# A nanobody against a bacterial DUF2958 domain protein

The target, a bacterial DUF2958 domain-containing protein: MKLLTAADRRALPALYAQESRGYDAVAYVKFFDPCGAATWYITEFDGDDILFGLCDLGFGEPELGYVNLSELQAVRGPLGLGVERDLYWTPRALRECAVSGVLR

The starting nanobody: QVQLQESGGGLVQAGGSLRLSCAASGSVSSFIAMGWYRQAPGKEREQVAGISKNGYISYADSVKGRFTISRDNDTVYLQMNSLKPEDTAVYYCAALVYPDSRDPDEIDYWGQGTQVTVSS

This is the structural model for those sequences.
Amino acid sequence: MKLLTAADRRALPALYAQESRGYDAVAYVKFFDPCGAATWYITEFDGDDILFGLCDLGFGEPELGYVNLSELQAVRGPLGLGVERDLYWTPRALRECAVSGVLR
Amino acid sequence: QVQLQESGGGLVQAGGSLRLSCAASGSVSSFIAMGWYRQAPGKEREQVAGISKNGYISYADSVKGRFTISRDNDTVYLQMNSLKPEDTAVYYCAALVYPDSRDPDEIDYWGQGTQVTVSS
């Protein structure tokens, strides 16, 4: 499944563009696994394949990190269900995305 | 204990249609996903269609545009149109309860299967 729209590609800033903002960085796109707990809040994109954002895999503290767009699009779980784009997502700060109030 | 029961299989001419149903019984948890696999003689079981509780749908490439999956609570359906002899297989209902973190690819419940035979 293609996870980024043309609008997403225009909205996502380049890698490191939000580095100084920390948890005030804006997540423009949200991905999730419909068969699991994993969620990705994407803040930056290199224009090709490298995404940066907050990764919450559902079994530990969410972590900032890099993930490949191609790897997310290739994920296939049970029943052929893969990673999905949240169609109702509105851009917001990572501070507002932290699962279960991870922010201290 | 959960049991899945398929119905709606049978013999149909090429170009015809069938509608499969799968109902869950027993002490039913909310399934995070349900769907269909099939296995033709001499072939490995393959995914056909899946639907999550949030409405995300996946189809195998070989059935896109011809098959439609739908779900009503813990009953899942497969409308099969424009059937081809290549669709001949045993069709299995499958369901997934929210898995632990160990093996998200494992199906938790399987039905007994229903035969679909498409004649030329």

The site lay mainly on two target loops, one bearing Cys35 and the other running from Pro78 to Glu84. The binder's framework residues Tyr37 and Gln47 lay against target Leu79 and hydrogen-bonded to its backbone, while binder Ser58 bonded to the backbone of target Gly80. Binder Ile32 met target Cys35, Leu96 met Cys35 and Pro78, Ile107 met Leu79, and Tyr56 met Met1 and Glu84.

All structures, and all verdicts on whether binding rose, fell or held steady, came from computation rather than measurement. Each trial introduced two binder mutations into the best design so far, the incumbent. Residues are numbered sequentially along each chain, not by an antibody scheme.

Trial 1. Glycine 50 to phenylalanine, with serine 52 to tyrosine, ranked far below the starting design. Both CDR2 residues had only grazed the target, Gly50 at Leu79 and Leu81, and Ser52 at Pro34 and Leu81. The variant could not be placed reliably on the target. Slight contact need not mean spare room, and two aromatic rings may have been more than this space could hold.

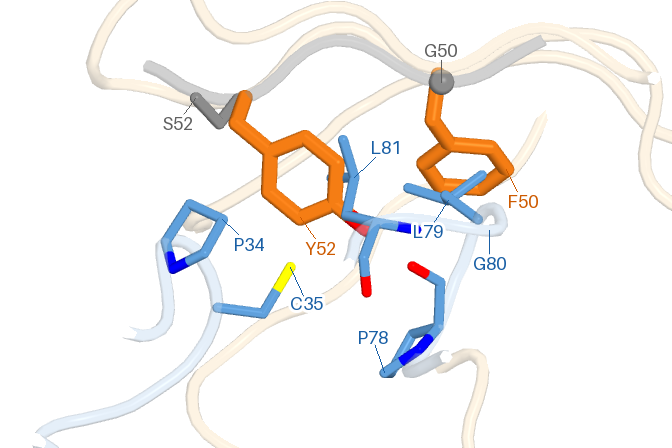
Phe50 and Tyr52 overlaid on the earlier pose near target Pro34, Leu79 and Leu81, with old side chains gray, new ones orange and target residues blue. Each close-up shows one of several predicted models, with close polar atoms joined by dashes; only those that persist from model to model count as bonds in the text.

Trial 2. Glycine 35 to aspartate and glycine 50 to leucine were strongly disfavored by the calculation. Both glycines had bordered target Leu79, and no dependable binding mode emerged without them. Aspartate would put a charge beside a hydrocarbon side chain, while leucine, though chemically suitable, may have filled space that the target needed.

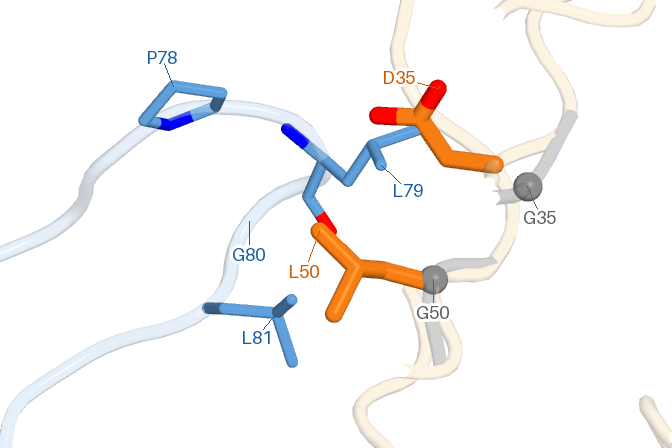
Asp35 and Leu50 overlaid on the earlier pose near target Leu79 and Leu81.

Trial 3. Alanine 33 to lysine, paired with glycine 50 to tryptophan, was predicted to diminish binding greatly. Ala33, in CDR1, had lightly brushed target Cys35, Leu79 and Leu81, a nonpolar group offering nothing to offset a lysine's charge. The complex could no longer be modelled with confidence, and either that charge or the bulk of tryptophan could have been responsible.

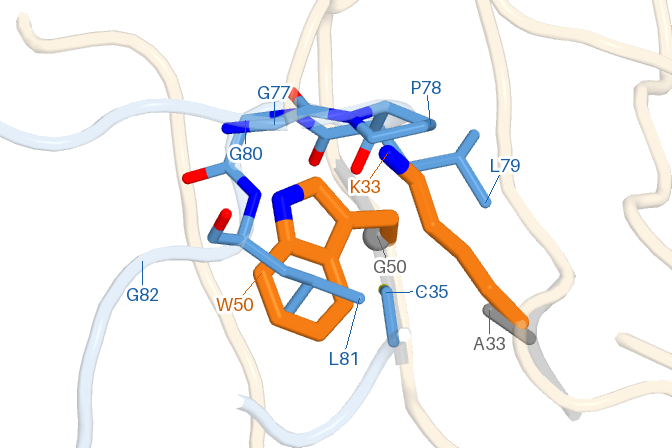
Lys33 and Trp50 overlaid on the earlier pose near target Cys35, Leu79 and Leu81.

Trial 4. Tyrosine 56 to glycine and aspartate 103 to serine ranked far higher, and this variant became the incumbent. The tyrosine had rested against target Met1 and Glu84, whereas glycine only skimmed Leu81 and Glu84. New contacts appeared nearby, with binder Ser52 meeting target Pro34 and binder Asn54 meeting target Phe32. Removing the ring may have let CDR2 settle closer. Position 103 had no persistent target contact in either form, although an indirect contribution could not be excluded.

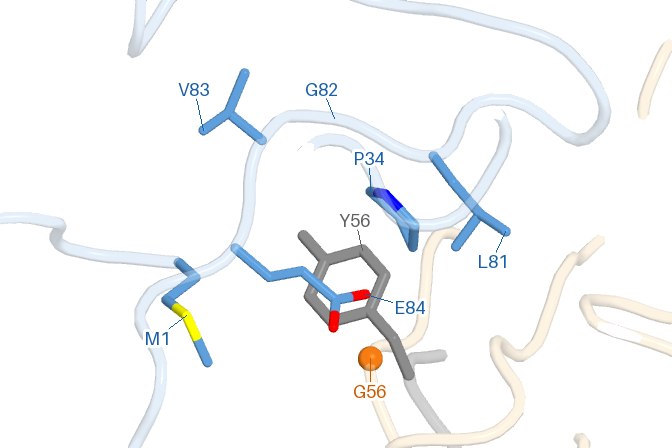
Tyrosine 56 to glycine, with target Met1, Pro34, Leu81 and Glu84.

Trial 5. Glycine 56 to arginine, together with proline 99 to alanine, was expected to hurt considerably. Gly56 had sat at the edge of target Leu81 and Glu84, and Pro99 of CDR3 had lain against target Gly36. Arginine might in principle pair with Glu84, but no credible complex was obtained. Renewed bulk at 56 and the loss of a loop-stiffening proline were both plausible causes.

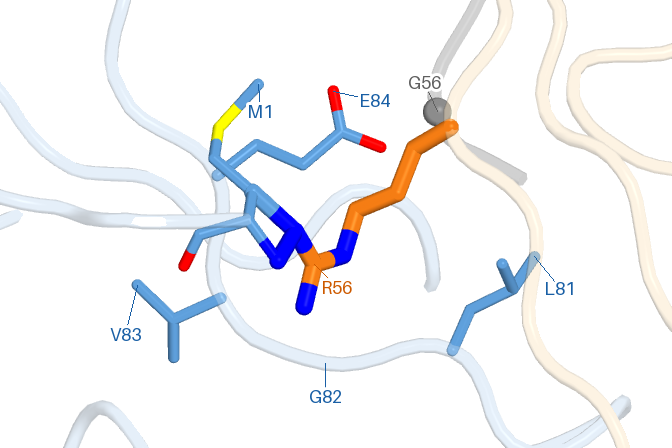
Glycine 56 to arginine, with target Met1, Leu81 and Glu84.

Trial 6. With serine 101 to lysine and aspartate 105 to lysine, the nanobody was predicted to bind more weakly. Lys105 formed a salt bridge with target Asp33 and leaned on Pro78, which the aspartate had scarcely reached. Lys101, however, lost the serine's contact with target Phe59. An exposed salt bridge competes with water, and this one apparently did not repay the other changes in CDR3.

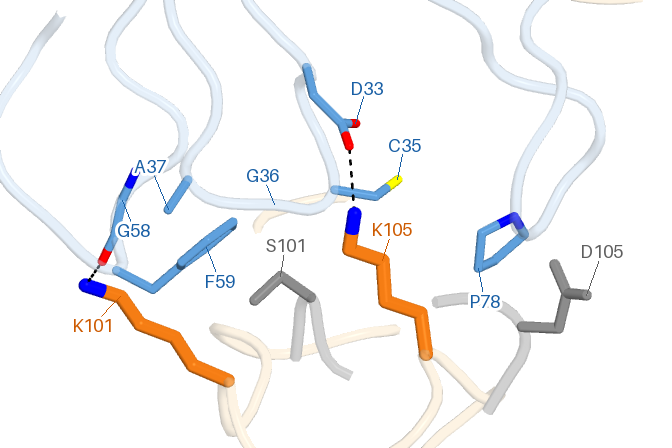
Lys101 and Lys105, with target Asp33, Phe59 and Pro78.

Trial 7. Glycine 35 to asparagine and asparagine 54 to glycine ranked much lower. The variant's position on the target was uncertain. One mutation removed the side chain that had met target Phe32, and the other put a polar group beside target Leu79. Both replacements of Gly35 had thus fared badly, suggesting a cramped or nonpolar spot, though neither was tested alone.

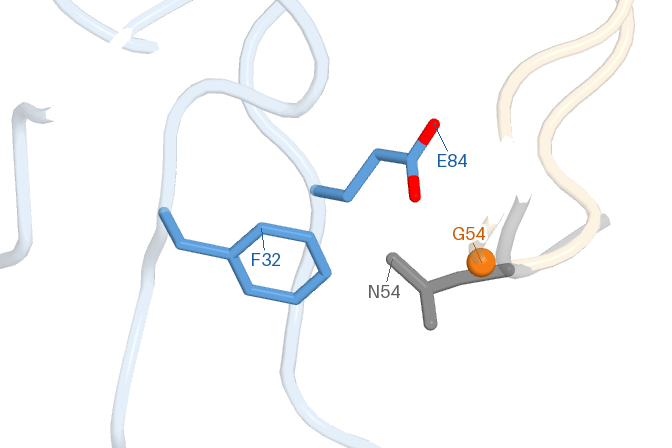
Asparagine 54 to glycine overlaid on the earlier pose, with target Phe32 and Glu84.

Trial 8. Glycine 50 to lysine, combined with aspartate 100 to serine, was heavily disfavored by the calculation. No reliable arrangement of the two proteins was found. Asp100 had made only glancing contact with target Cys35, so suspicion fell more on the long, charged lysine introduced beside target Leu79 and Leu81.

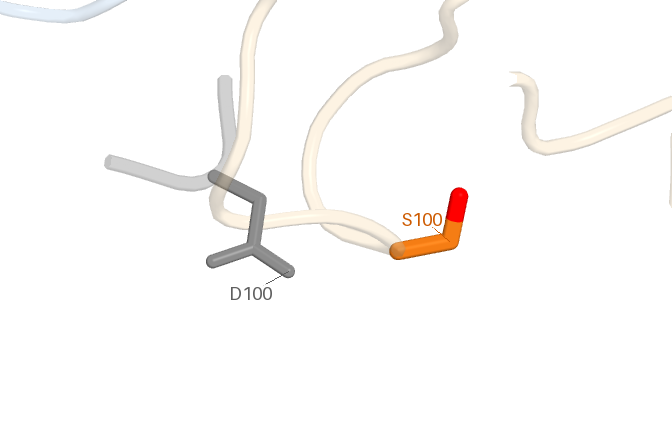
Aspartate 100 to serine overlaid on the earlier pose, with no target residue near enough to be drawn.

Trial 9. Isoleucine 32 to leucine and glycine 50 to arginine were predicted to diminish binding sharply. The first kept a hydrocarbon of the same size where Ile32 had met target Cys35. The second was far more drastic, and was the likelier reason that the model again failed to settle on a binding mode.

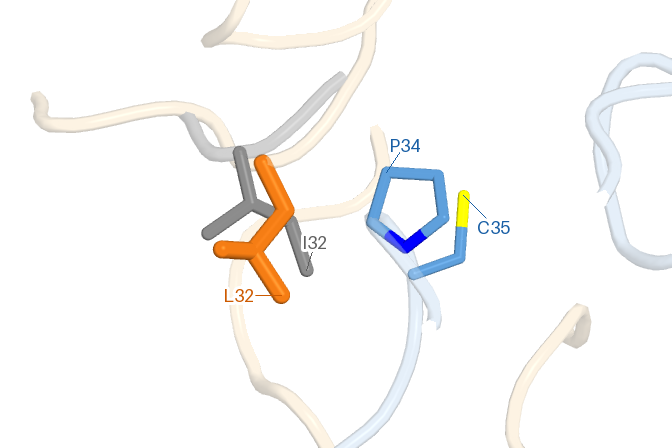
Isoleucine 32 to leucine overlaid on the earlier pose, with target Pro34 and Cys35.

Trial 10. Isoleucine 57 to histidine, with serine 58 to isoleucine, ranked below the incumbent. Position 57 remained marginal to target Leu81. Ile58 kept the serine's contacts with target Gly80 and Leu81 and added Arg76, but lost the hydrogen bond to the Gly80 backbone. The extra contact seemed a poor exchange for a well-placed hydroxyl.

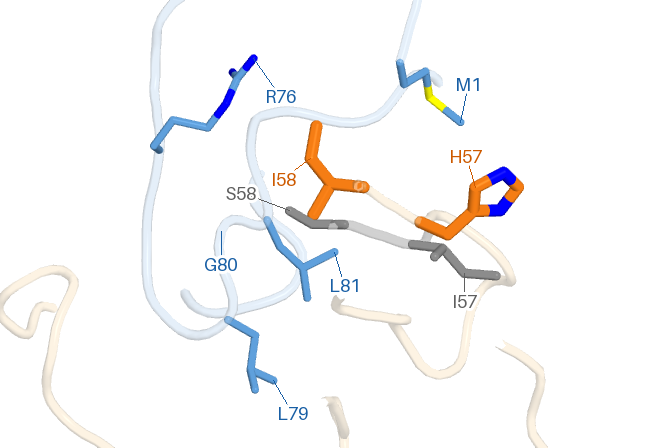
His57 and Ile58, with target Arg76, Gly80 and Leu81.

Trial 11. Methionine 34 to arginine and glycine 56 to asparagine were expected to hurt. Asn56 pressed against target Glu84, but binder Ile32, Ser52 and Asn54 lost their respective contacts with target Cys35, Pro34 and Phe32. Even a modest side chain at 56 may have held CDR2 away. Position 34 stayed at the fringe of target Leu79, but it usually points into a nanobody's core, so arginine could also have disturbed CDR1.

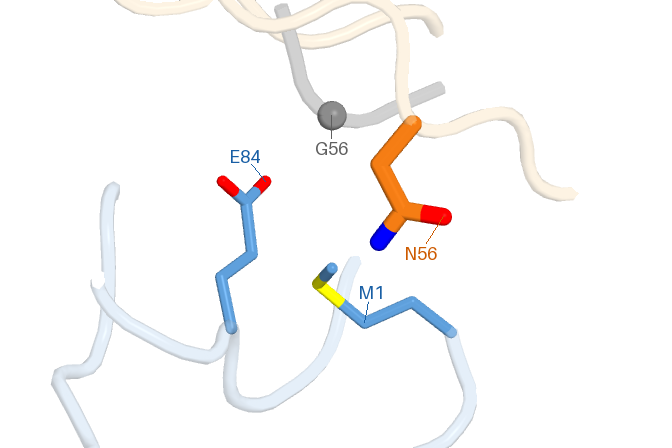
Glycine 56 to asparagine, with target Met1 and Glu84.

Trial 12. Isoleucine 32 to threonine, alongside isoleucine 107 to valine, was predicted to weaken binding. Thr32 gave up the contact with target Cys35 and hydrogen-bonded to the backbone of Pro34 instead. Val107, one carbon shorter than isoleucine, no longer reached target Leu79 consistently. The loss of two nonpolar contacts probably outweighed the new bond.

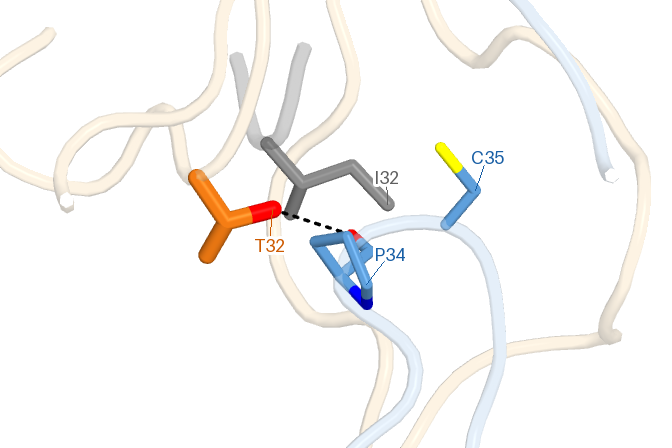
Isoleucine 32 to threonine, with target Pro34 and Cys35.

Trial 13. Glycine 50 to leucine and isoleucine 57 to valine ranked far lower. The variant could not be docked convincingly. Trimming Ile57, which hardly met target Leu81, was a mild change, and histidine there had left the complex recognizable. Leu50 had now fared badly with two different partners, which pointed to crowding against target Leu79 and Leu81.

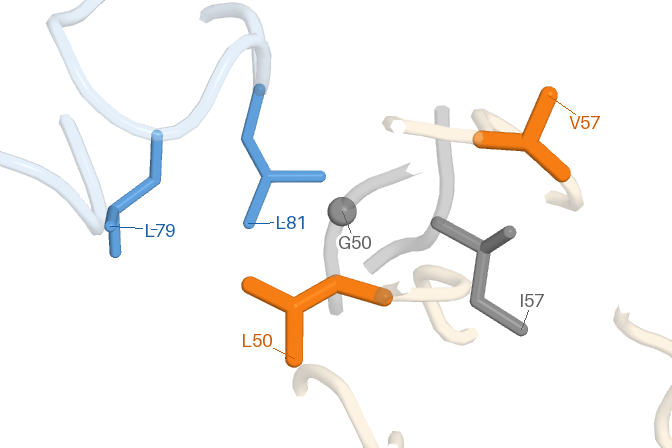
Leu50 and Val57 overlaid on the earlier pose, with target Leu79 and Leu81.

Trial 14. Asparagine 54 to serine and glutamate 106 to tyrosine were predicted to boost binding, and both were carried forward in the new incumbent. Ser54 preserved the contact with target Phe32 and added a hydrogen bond to Glu84, whose carboxylate is a good acceptor for a hydroxyl. Tyr106, like the glutamate, only brushed target Pro78. The new bond was the visible explanation, but the two mutations were not separated.

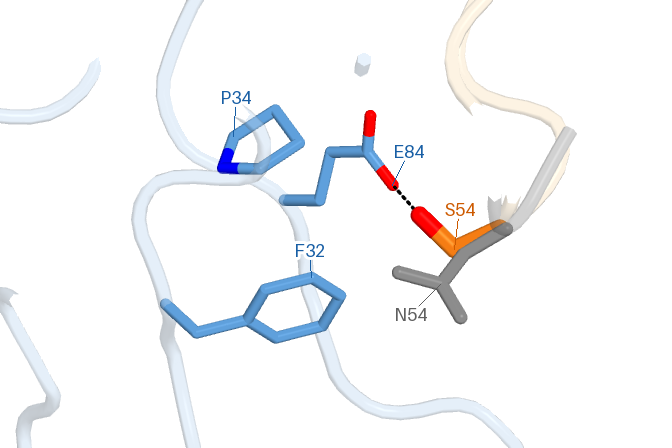
Asparagine 54 to serine, with target Phe32, Pro34 and Glu84.

Trial 15. Serine 58 to arginine, with proline 99 to tyrosine, was disfavored by the calculation. Arg58 lay along target Gly80, Leu81 and Gly82 and bonded to the backbone of Val83, but it lost the Gly80 hydrogen bond and brought its positive charge near target Arg76. Tyr99 added target Cys35 to the proline's contact with Gly36, while binder Pro104 left target Gly77. As in trial 10, a larger residue at 58 touched more of the target yet forfeited the serine's bond.

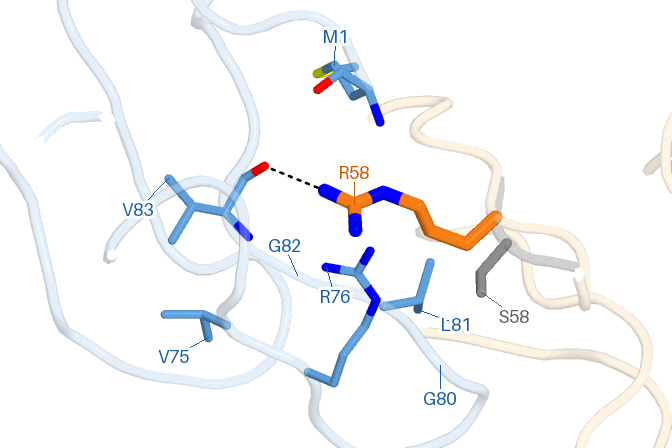
Serine 58 to arginine, with target Arg76, Gly80, Leu81 and Val83.

Trial 16. Glycine 56 to phenylalanine and proline 104 to asparagine were predicted to make binding much weaker. Phe56 restored the original tyrosine's contacts with target Met1 and Glu84, and binder Ser54 lost target Phe32. Asn104 kept the proline's contact with target Gly77 and gained a hydrogen bond to the Arg76 backbone. Losing proline may have loosened CDR3, but the apparent reversal of trial 4 implicated the ring at 56.

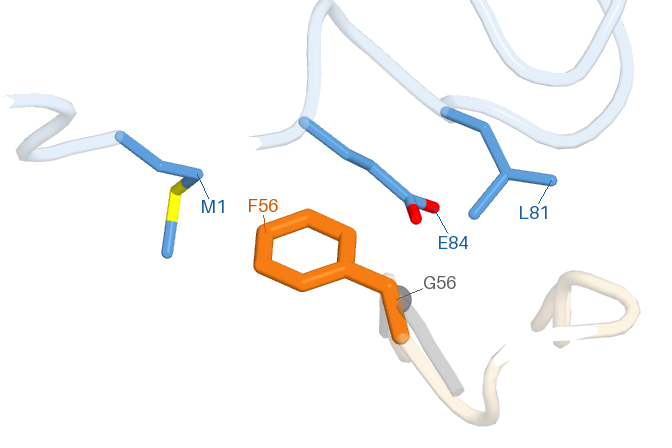
Glycine 56 to phenylalanine, with target Met1, Leu81 and Glu84.

Trial 17. Isoleucine 57 to phenylalanine, plus alanine 94 to glutamate, ranked lower. Phe57 remained peripheral to target Leu81, while Glu94 pressed on target Leu79, which alanine had only skirted. The CDR3 contacts shifted: binder Leu96 gained target Leu79, and binder Tyr98 met Gly36 and bonded to its backbone. Binder Pro99, Pro104 and Ile107, however, lost target Gly36, Gly77 and Leu79 respectively. A carboxylate forced against leucine may have driven this rearrangement.

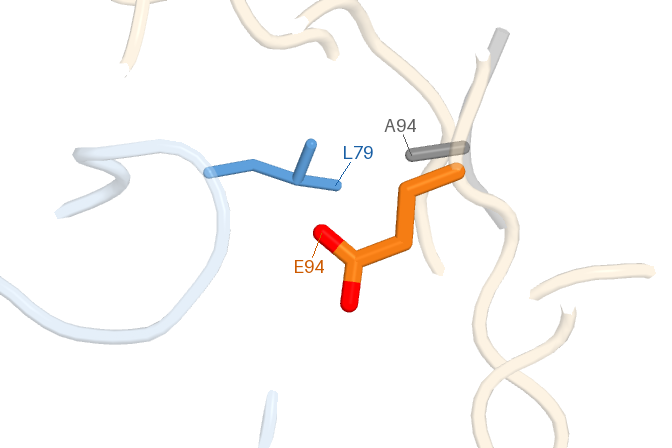
Alanine 94 to glutamate, with target Leu79.

Trial 18. Glycine 50 to valine and isoleucine 51 to glutamine were expected to hurt severely. No trustworthy complex resulted. Ile51 had only edged target Leu81 and normally faces the nanobody core, where glutamine could be disruptive. Valine was the smallest replacement tried at 50, and even it may have been too large beside target Leu79 and Leu81.

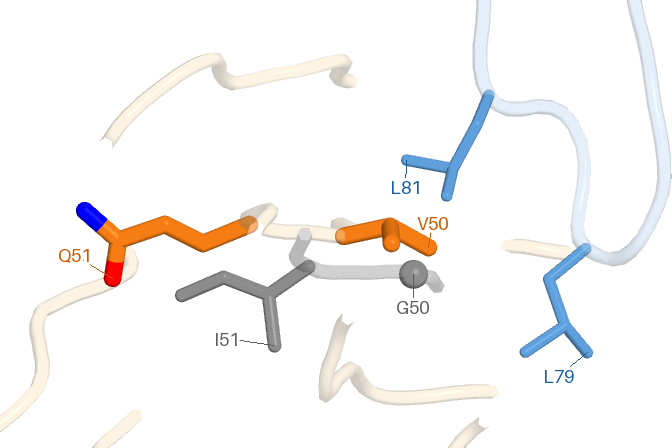
Val50 and Gln51 overlaid on the earlier pose, with target Leu79 and Leu81.

The best design was that of trial 14, which ranked far above the start and had an interface predicted with moderate confidence. It carried tyrosine 56 to glycine, aspartate 103 to serine, asparagine 54 to serine and glutamate 106 to tyrosine.

Its sequence: QVQLQESGGGLVQAGGSLRLSCAASGSVSSFIAMGWYRQAPGKEREQVAGISKSGGISYADSVKGRFTISRDNDTVYLQMNSLKPEDTAVYYCAALVYPDSRSPDYIDYWGQGTQVTVSS

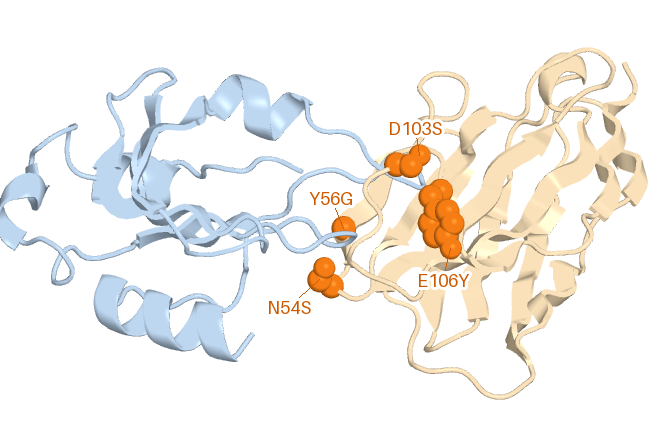
The final complex, with the target pale blue, the binder pale orange and the side chains that differ from the start as orange spheres.

The predictions favored a binder that made room for the target loop around Leu79 and satisfied its backbone. Binder Tyr37 and Gln47 bonded to the backbone of target Leu79, and the small hydroxyl side chain of Ser58 bonded to that of Gly80. Nonpolar residues covered the rest, with binder Ile107 on target Leu79, Ile32 on Cys35, Leu96 on Cys35 and Pro78, Pro99 on Gly36 and Pro104 on Gly77. In CDR2 the preference was for compact residues: glycine at 56, and serines at 52 and 54 that met target Pro34 and Phe32 respectively and both bonded to Glu84.

The predictions most consistently disfavored replacing binder Gly50, whether with an aliphatic, aromatic or charged residue. They also argued against side chains at 35 and 56, larger residues at 58, charges beside target Leu79 or a positive one near Arg76, and shortening the isoleucines at 32 and 107. Because mutations always came in pairs, each of these preferences remained an inference, firmest where it recurred with different partners.